# Side-chain changes in a minibinder against a HicB family antitoxin

The target was a bacterial HicB family antitoxin from a toxin-antitoxin system.

Target sequence: MARRTTTVRIPEHLAETAEMVARGRGLSVNALLLEALEAEIERVKGDEDFMSRLRALTERDRQILDRLAE

Starting binder sequence: SLMSVSLNGNELSIDYDVDEVKRQIRERAEKDGKELEVMYLSYFDNLLEEIDKHGEDGADLFLLLFMFLSALENGELKEFMKMVTS

In silico complex, binder last:
Amino acid sequence: MARRTTTVRIPEHLAETAEMVARGRGLSVNALLLEALEAEIERVKGDEDFMSRLRALTERDRQILDRLAE
Amino acid sequence: SLMSVSLNGNELSIDYDVDEVKRQIRERAEKDGKELEVMYLSYFDNLLEEIDKHGEDGADLFLLLFMFLSALENGELKEFMKMVTS
């Protein structure tokens, strides 16, 4: 079994606000976060500056993957 | 669901089973084109390696992981890979 957890820390006041917003919307915090992350994906697809940074983060891996896929 | 997203205190986490992710990657490659299997698996493995290297200051890598897993779950992995490798 290869369970992993990947974690990022956010400011405590933002975490508290997320819990308040979830309560106000009748969602669990987990459901709110999933919804917000999915919405952010759609927004950033149109943000070329962000997409360029993301592609740069994985450029080495892309070159390797391209050679393997031949 | 392929992943769980949770907030504990100020720690935002994605929980996932690496073996189950890889199983679903192979299943997706059967539908998209078997030749893509190596590309999908290698990208995922390299993404996890980058996360291990950059740790807690990797907010972009966290989002990339979420995007990858979401695309896999929704059957959109081929489109995602085109977006990030073009």

The structures were computed rather than measured, so read every effect on binding as a prediction.

## Round 1: Positions 14, 16, 46 and 48

The binder received I to Y at position 14, Y to N at position 16, N to A at position 46 and L to R at position 48. Together they were predicted to make it far less potent than the starting design.

Originally, binder I14 and Y16 paired backbone to backbone with T6 and R4 of a target strand. Binder Y16 and L48 also lay against target R4, and binder Y16 and N46 hydrogen-bonded to target T6 and D61, respectively. The variant could not be placed reliably on the target. Weakened support for the strand pairing was a plausible cause, but no change was tested alone. The starting design remained the parent sequence, the best so far and the basis for the next round.

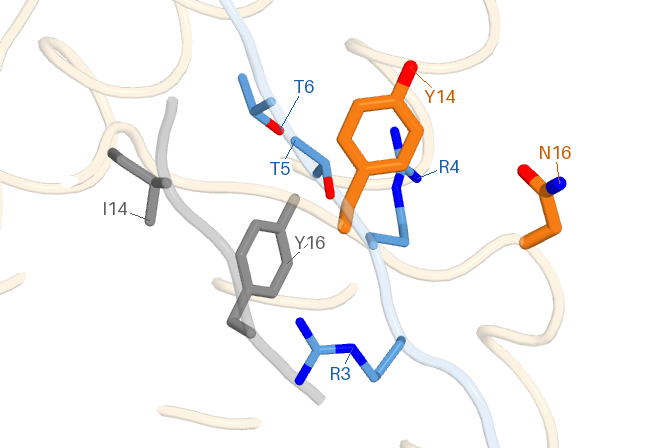
Y to N at position 16 and I to Y at position 14 are laid onto the earlier pose beside target R3 to T6, with old side chains gray, new ones orange and target residues blue. Dashes in these pictures mark polar contacts in a single prediction; a bond that most other predictions lack is treated as absent in the text.

## Round 2: Position 62

Judged against the parent sequence, F to W at position 62 made little difference to predicted binding and was not kept.

Binder F62 rested against target T6, T7 and V8. Tryptophan preserved that packing, reached target L37 and hydrogen-bonded to the T6 backbone. Meanwhile, binder V5 lost contact with target L37, and binder F66 with target E38, so gains and losses may have cancelled.

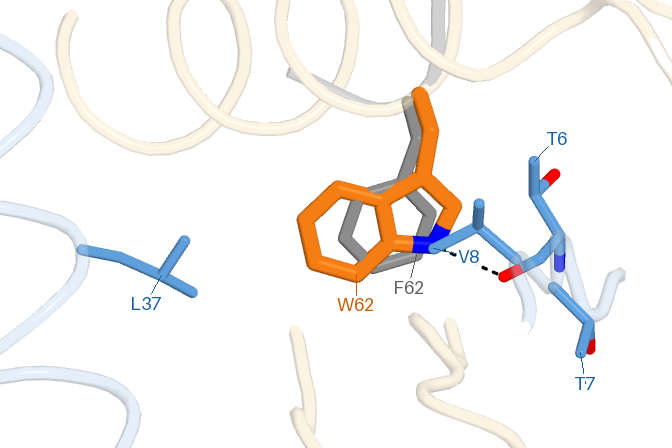
F to W at position 62 is shown with target T6, T7, V8 and L37.

## Round 3: Position 12

L to A at position 12, placed in the parent sequence, shifted computed binding favorably and was carried forward.

Alanine gave up leucine's packing against target V8 and L33 but kept the backbone hydrogen bond with V8, which needs no large side chain. Elsewhere, contacts rearranged: the backbone bond to target N30 passed from binder V5 to L7, and binder L63 reached target E40. Removing bulk may have let the surrounding residues settle better.

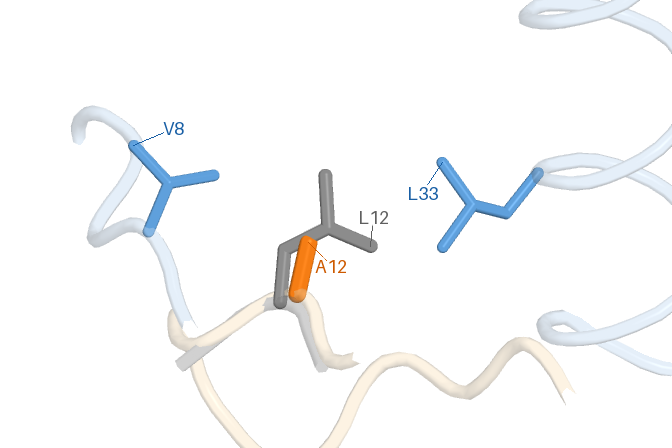
L to A at position 12 is shown with target V8 and L33.

## Round 4: Position 7

The prediction for L to T at position 7 was weaker binding, so leucine stayed.

Binder L7, on the first strand, touched the nonpolar target residues I10 and V29. Threonine kept V29, met target L33 and added a hydrogen bond to target N30, but lost I10. Binder N10 also lost packing and a hydrogen bond there. The new polar contact apparently could not replace leucine's hydrophobic reach.

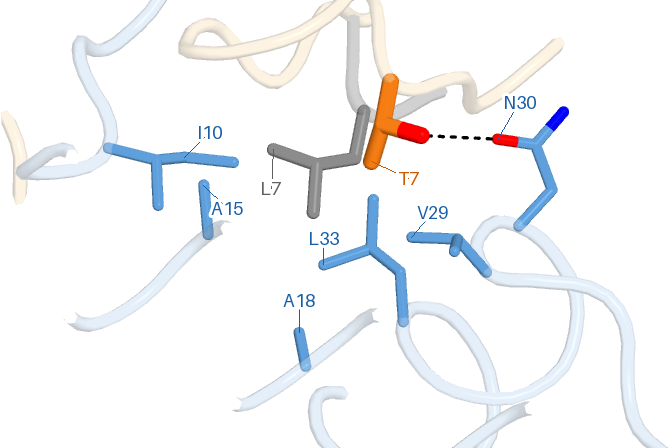
L to T at position 7 appears among target residues including I10, V29, N30 and L33.

## Round 5: Position 11

E to D at position 11 left the binder about equally potent in the model and was set aside.

Both acids lay against target T7. Aspartate added a salt bridge to target R9, while neighboring binder N10 lost some contact with target I10. An attractive charge pair thus brought no evident net benefit.

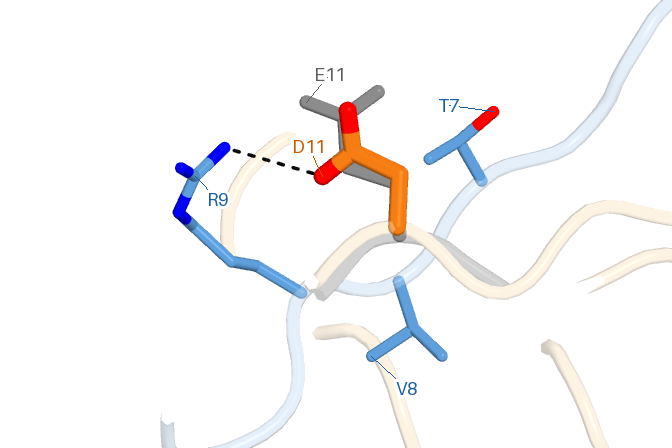
E to D at position 11 is drawn beside target T7, V8 and R9.

## Round 6: Position 64

Compared with the parent sequence, L to G at position 64 conferred improved predicted binding and was adopted.

Binder L64, in the third helix, had pressed against target L54, whereas glycine only grazed target F50 and L54. In the second helix, binder Y43 gained a hydrogen bond to the target L54 backbone, and binder L47 met target L57. Glycine usually destabilizes helices, but here the freed space may have let the target helix sit closer.

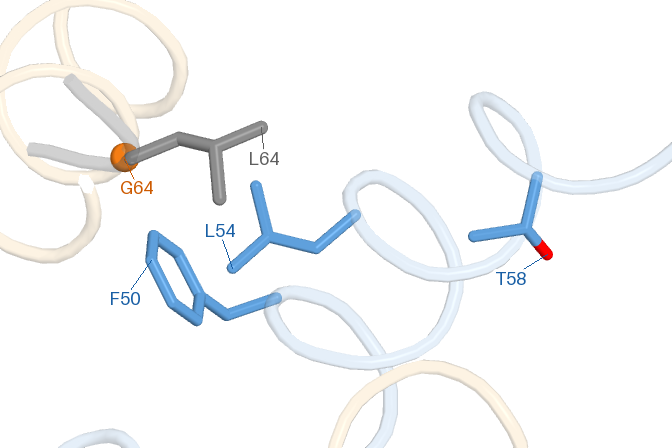
L to G at position 64 is shown with target F50, L54 and T58.

## Round 7: Positions 50, 52, 60 and 66

This round combined E to Q at position 50, D to H at position 52, D to N at position 60 and F to R at position 66. Modeled binding shifted sharply for the worse, and none was kept.

Binder position 50 still touched target L57, but positions 52 and 60 lost their salt bridges to target R4 and R53. Binder F66 had covered target L34, L37, E38 and I41; arginine paired with E38 and packed only against I41. Putting a charge on this largely hydrophobic patch probably hurt, although its share could not be separated.

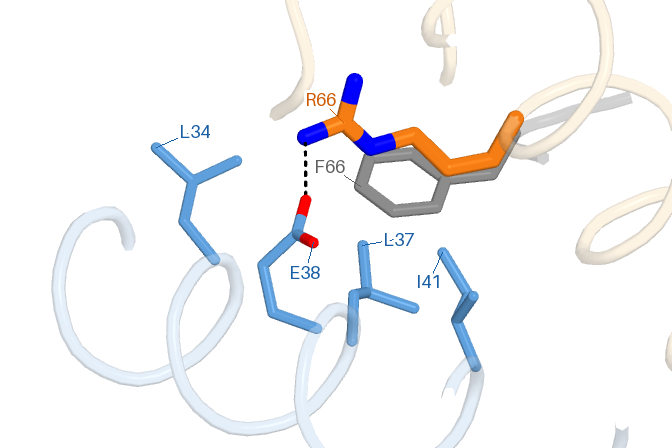
F to R at position 66 is shown against target L34, L37, E38 and I41.

## Round 8: Positions 18, 48, 82 and 85

V to I at position 18, L to Y at position 48, K to M at position 82 and T to M at position 85 were together expected to weaken binding and were dropped.

Binder I18 kept valine's backbone pairing with target A2, and binder Y48 added a hydrogen bond to target R4. Binder M82 found no lasting partner, while position 85 moved from target L65 to T58. Binder Y43 lost its bond to target L54, but the contacts gave no clear explanation overall.

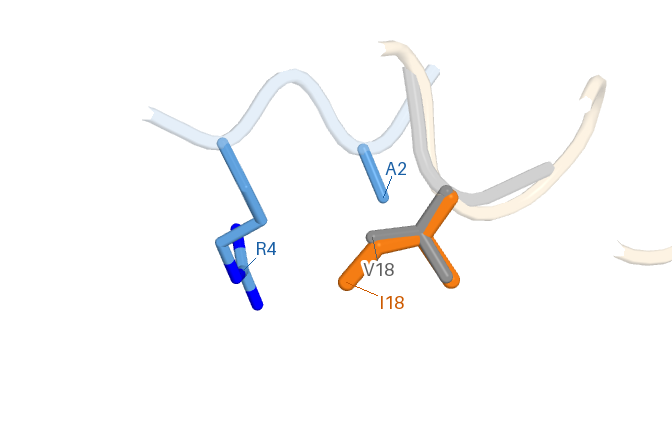
V to I at position 18 is drawn with target A2 and R4.

## Round 9: Position 63

L to N at position 63 was predicted to render the binder less potent than the parent sequence and was rejected.

Binder L63 spanned target E40, V44 and F50, whereas asparagine touched only F50. Its polar amide was probably a poor match for this mostly nonpolar surface, where it would shed water without gaining a hydrogen bond to the target.

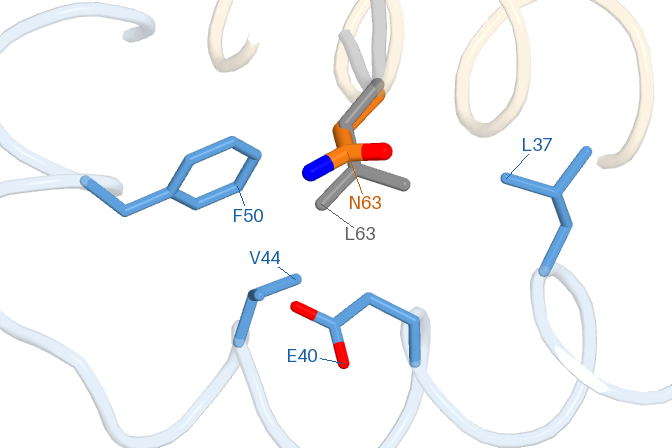
L to N at position 63 appears with target L37, E40, V44 and F50.

## Round 10: Position 56

Against the parent sequence, E to A at position 56 conferred no appreciable change in computed binding, and glutamate stayed.

In both forms, this binder loop residue only brushed target T7, V8 and R9, so there was presumably little to lose by shortening it.

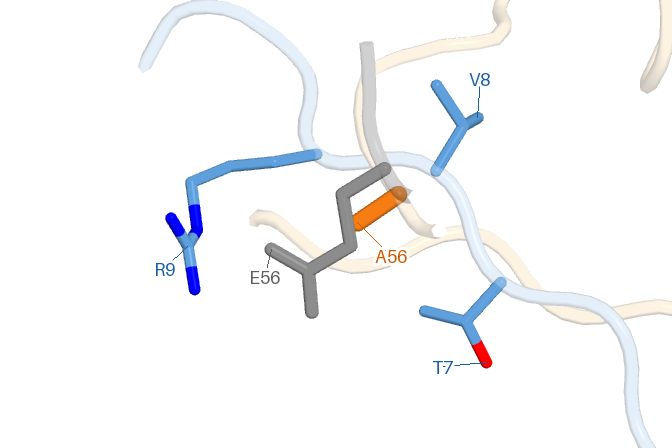
E to A at position 56 is shown near target T7, V8 and R9.

## Round 11: Position 66

F to Y at position 66 left predicted binding about where it was and was not retained.

Tyrosine covered the same target residues, L34, L37, E38 and I41, and added a hydrogen bond to E38. Binder V5 and F62 lost touch with target L37. The shared aromatic ring seemed to matter more than the added hydroxyl.

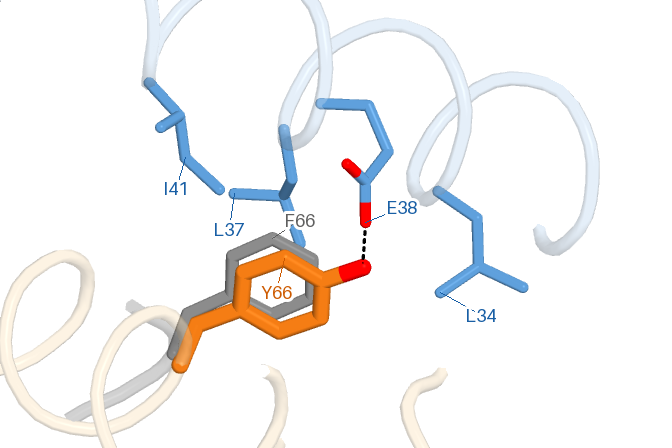
F to Y at position 66 is drawn against target L34, L37, E38 and I41.

## Round 12: Position 52

The expectation for D to E at position 52 was essentially unchanged binding, so the parent sequence stood.

Binder D52 formed a salt bridge with target R4, while the longer glutamate held no consistent target contact. That bridge therefore looked dispensable, and its loss alone seemed unlikely to explain round 7.

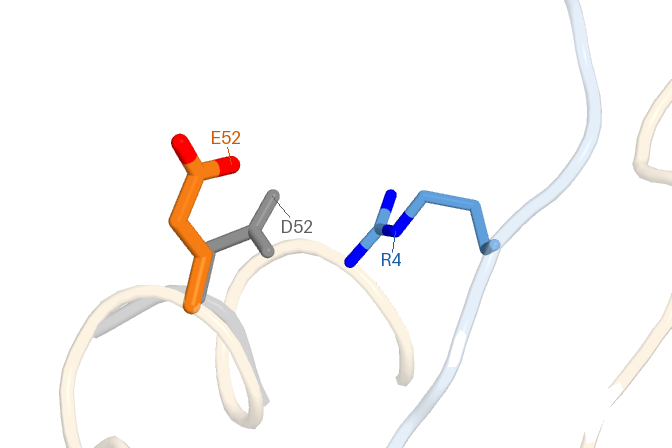
D to E at position 52 is shown beside target R4.

## Round 13: Positions 11, 50, 81 and 83

E to R at position 11, E to M at position 50, M to Y at position 81 and M to L at position 83 together made the binder more potent in the model. All four entered the parent sequence.

Binder R11 lay along target T7 and R9, trading a salt bridge with R9 for a like-charge neighbor. Binder M50 kept the contact with target L57, now with a hydrophobic side chain, and binder Y81 stayed peripheral. Binder L83 retained target K45 and M51 and added a backbone hydrogen bond to target R55. Binder V5 and E56 also gained packing. No single change could be credited.

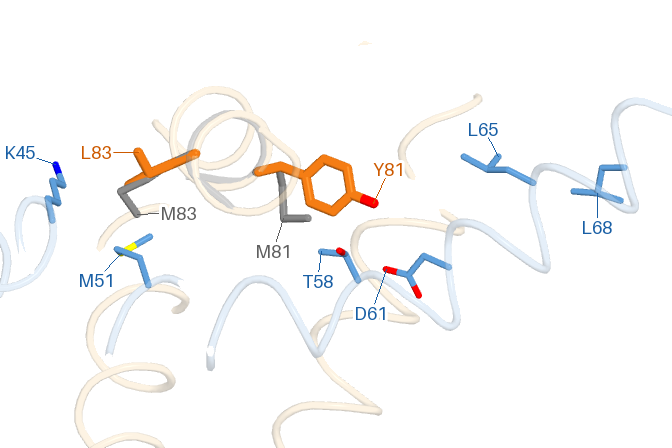
M to L at position 83 and M to Y at position 81 appear with target residues including K45, M51, T58 and D61.

## Round 14: Positions 5, 15, 48 and 63

V to A at position 5, D to L at position 15, L to Y at position 48 and L to S at position 63 conferred greatly diminished predicted binding and were discarded.

In the parent sequence, binder V5 contacted target L33, L34 and L37, and binder D15 hydrogen-bonded to target T5. Binder L48 met target R4, and binder L63 covered the patch around target V44. No dependable arrangement emerged for the variant. Shrinking the hydrophobic residues at positions 5 and 63 was one possible cause.

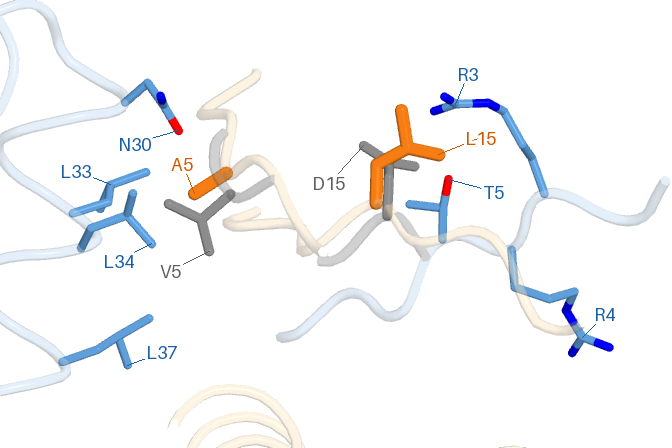
V to A at position 5 and D to L at position 15 are shown with target residues including T5, L33, L34 and L37.

## Round 15: Positions 13, 47, 60 and 63

S to R at position 13, L to A at position 47, D to Q at position 60 and L to E at position 63 shifted computed binding very unfavorably. The parent sequence stood.

Binder R13 lacked serine's hydrogen bond to target T7, and binder A47 scarcely reached target L57. Binder Q60 replaced the salt bridge to target R53 with a hydrogen bond. Binder E63 lost target V44 and brought negative charge close to target E40. This fitted round 9's suggestion that position 63 favored a nonpolar residue, though any of the changes could have contributed.

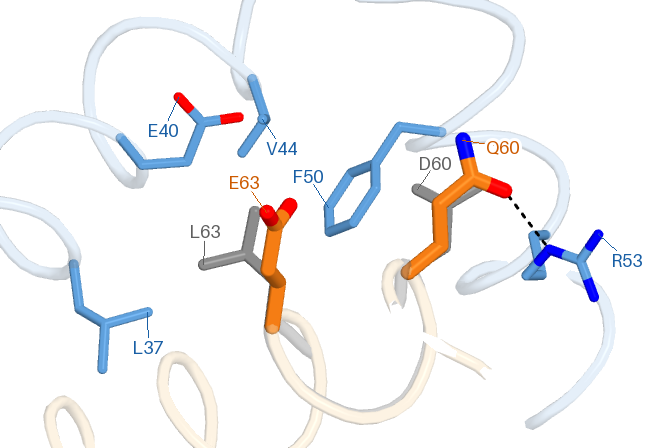
L to E at position 63 and D to Q at position 60 are drawn with target L37, E40, V44, F50 and R53.

## Round 16: Positions 50, 81, 83 and 85

M to E at position 50, Y to M at position 81, L to M at position 83 and T to S at position 85 were predicted to leave binding much the same and were not adopted.

Binder positions 50 and 83 kept their contacts, position 81 remained marginal, and S85 only skimmed target T58 and R62. Undoing three of round 13's changes at no clear cost hinted that binder R11 had mattered, but the accompanying serine prevented a clean test.

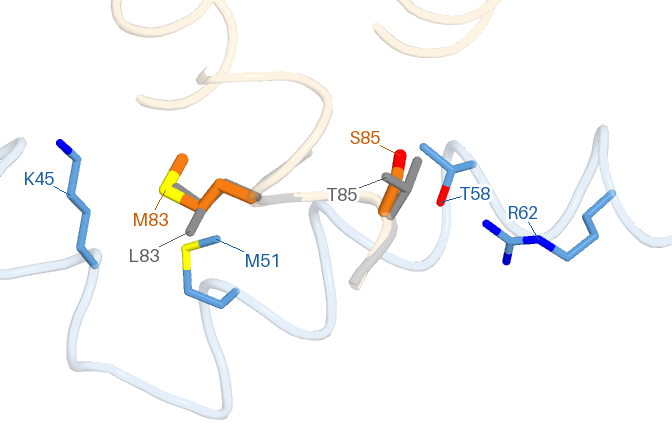
L to M at position 83 and T to S at position 85 appear with target K45, M51, T58 and R62.

## Round 17: Position 66

F to I at position 66 rendered the modeled binder far less potent than the parent sequence, so phenylalanine stayed.

Isoleucine reached target L37 and I41 but not L34 or E38, and binder V5 and F62 also lost packing on that target helix. Since tyrosine had been tolerated, the site appeared to need a broad aromatic ring, with hydrophobicity alone insufficient.

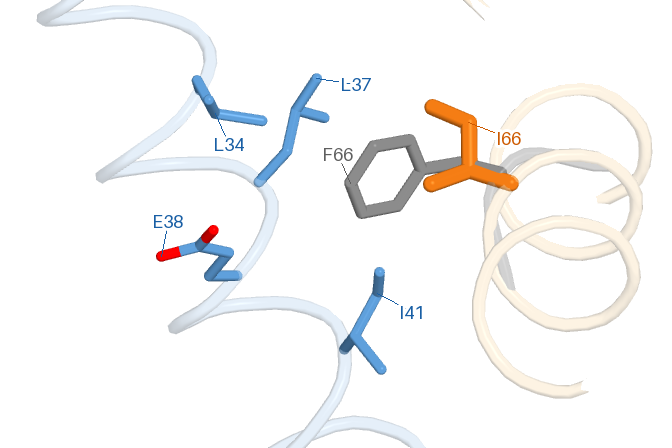
F to I at position 66 is shown against target L34, L37, E38 and I41.

## Round 18: Position 5

Judged against the parent sequence, V to F at position 5 conferred much poorer predicted binding and was not kept.

Binder V5 nestled against target L33, L34 and L37. Phenylalanine gained a backbone hydrogen bond to target N30 but lost L33, while binder N10 lost a hydrogen bond to target I10 and binder E56 its packing against target V8. The ring may have been too bulky, disturbing the fit along the target strand.

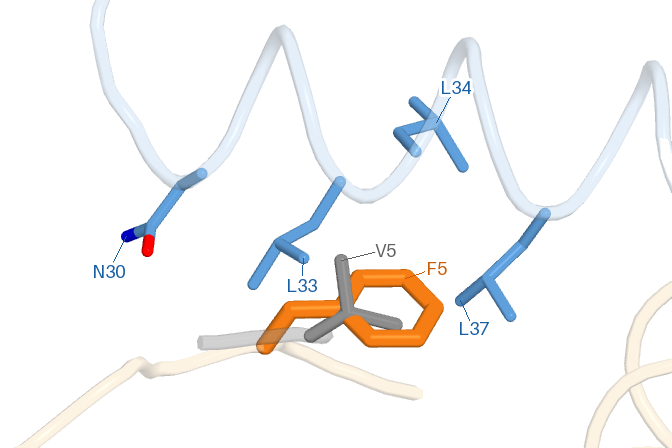
V to F at position 5 is drawn with target N30, L33, L34 and L37.

## The best design and what the target favored

The best design came from round 13 and was predicted to bind far better than the start. It carried L to A at position 12, L to G at position 64, E to R at position 11, E to M at position 50, M to Y at position 81 and M to L at position 83.

Final binder sequence: SLMSVSLNGNRASIDYDVDEVKRQIRERAEKDGKELEVMYLSYFDNLLEMIDKHGEDGADLFLGLFMFLSALENGELKEFYKLVTS

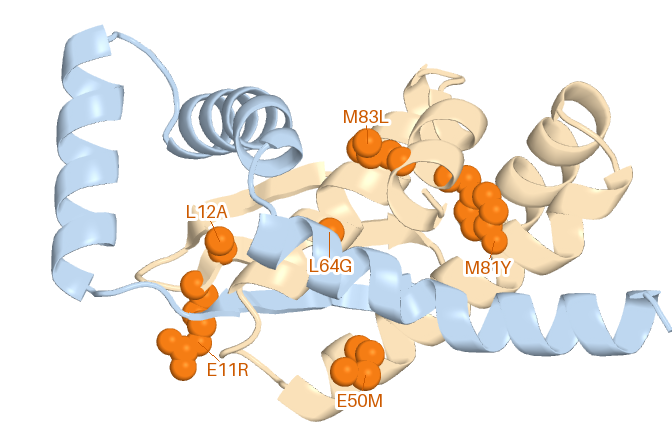
The final complex is shown with the target pale blue, the binder pale orange and side chains that differ from the start as orange spheres.

The predictions favored a binder that paired its backbone, from N10 to V18, with the target's A2 to I10 segment and covered the target helices with well-sized hydrophobic side chains. On the binder, that meant a compact valine at position 5, leucines at 7 and 63, and an aromatic ring at 66, with either phenylalanine or tryptophan at 62. Small residues were preferred at 12 and 64, even though they touched the target less.

The predictions argued against a bulky ring at binder position 5, polar residues at 7 or 63, and removing the ring at 66. Extra hydrogen bonds at 62 and 66 and salt bridges at 11 and 52 made little difference, so the modeled interface seemed to reward a close fit more than added polar contacts.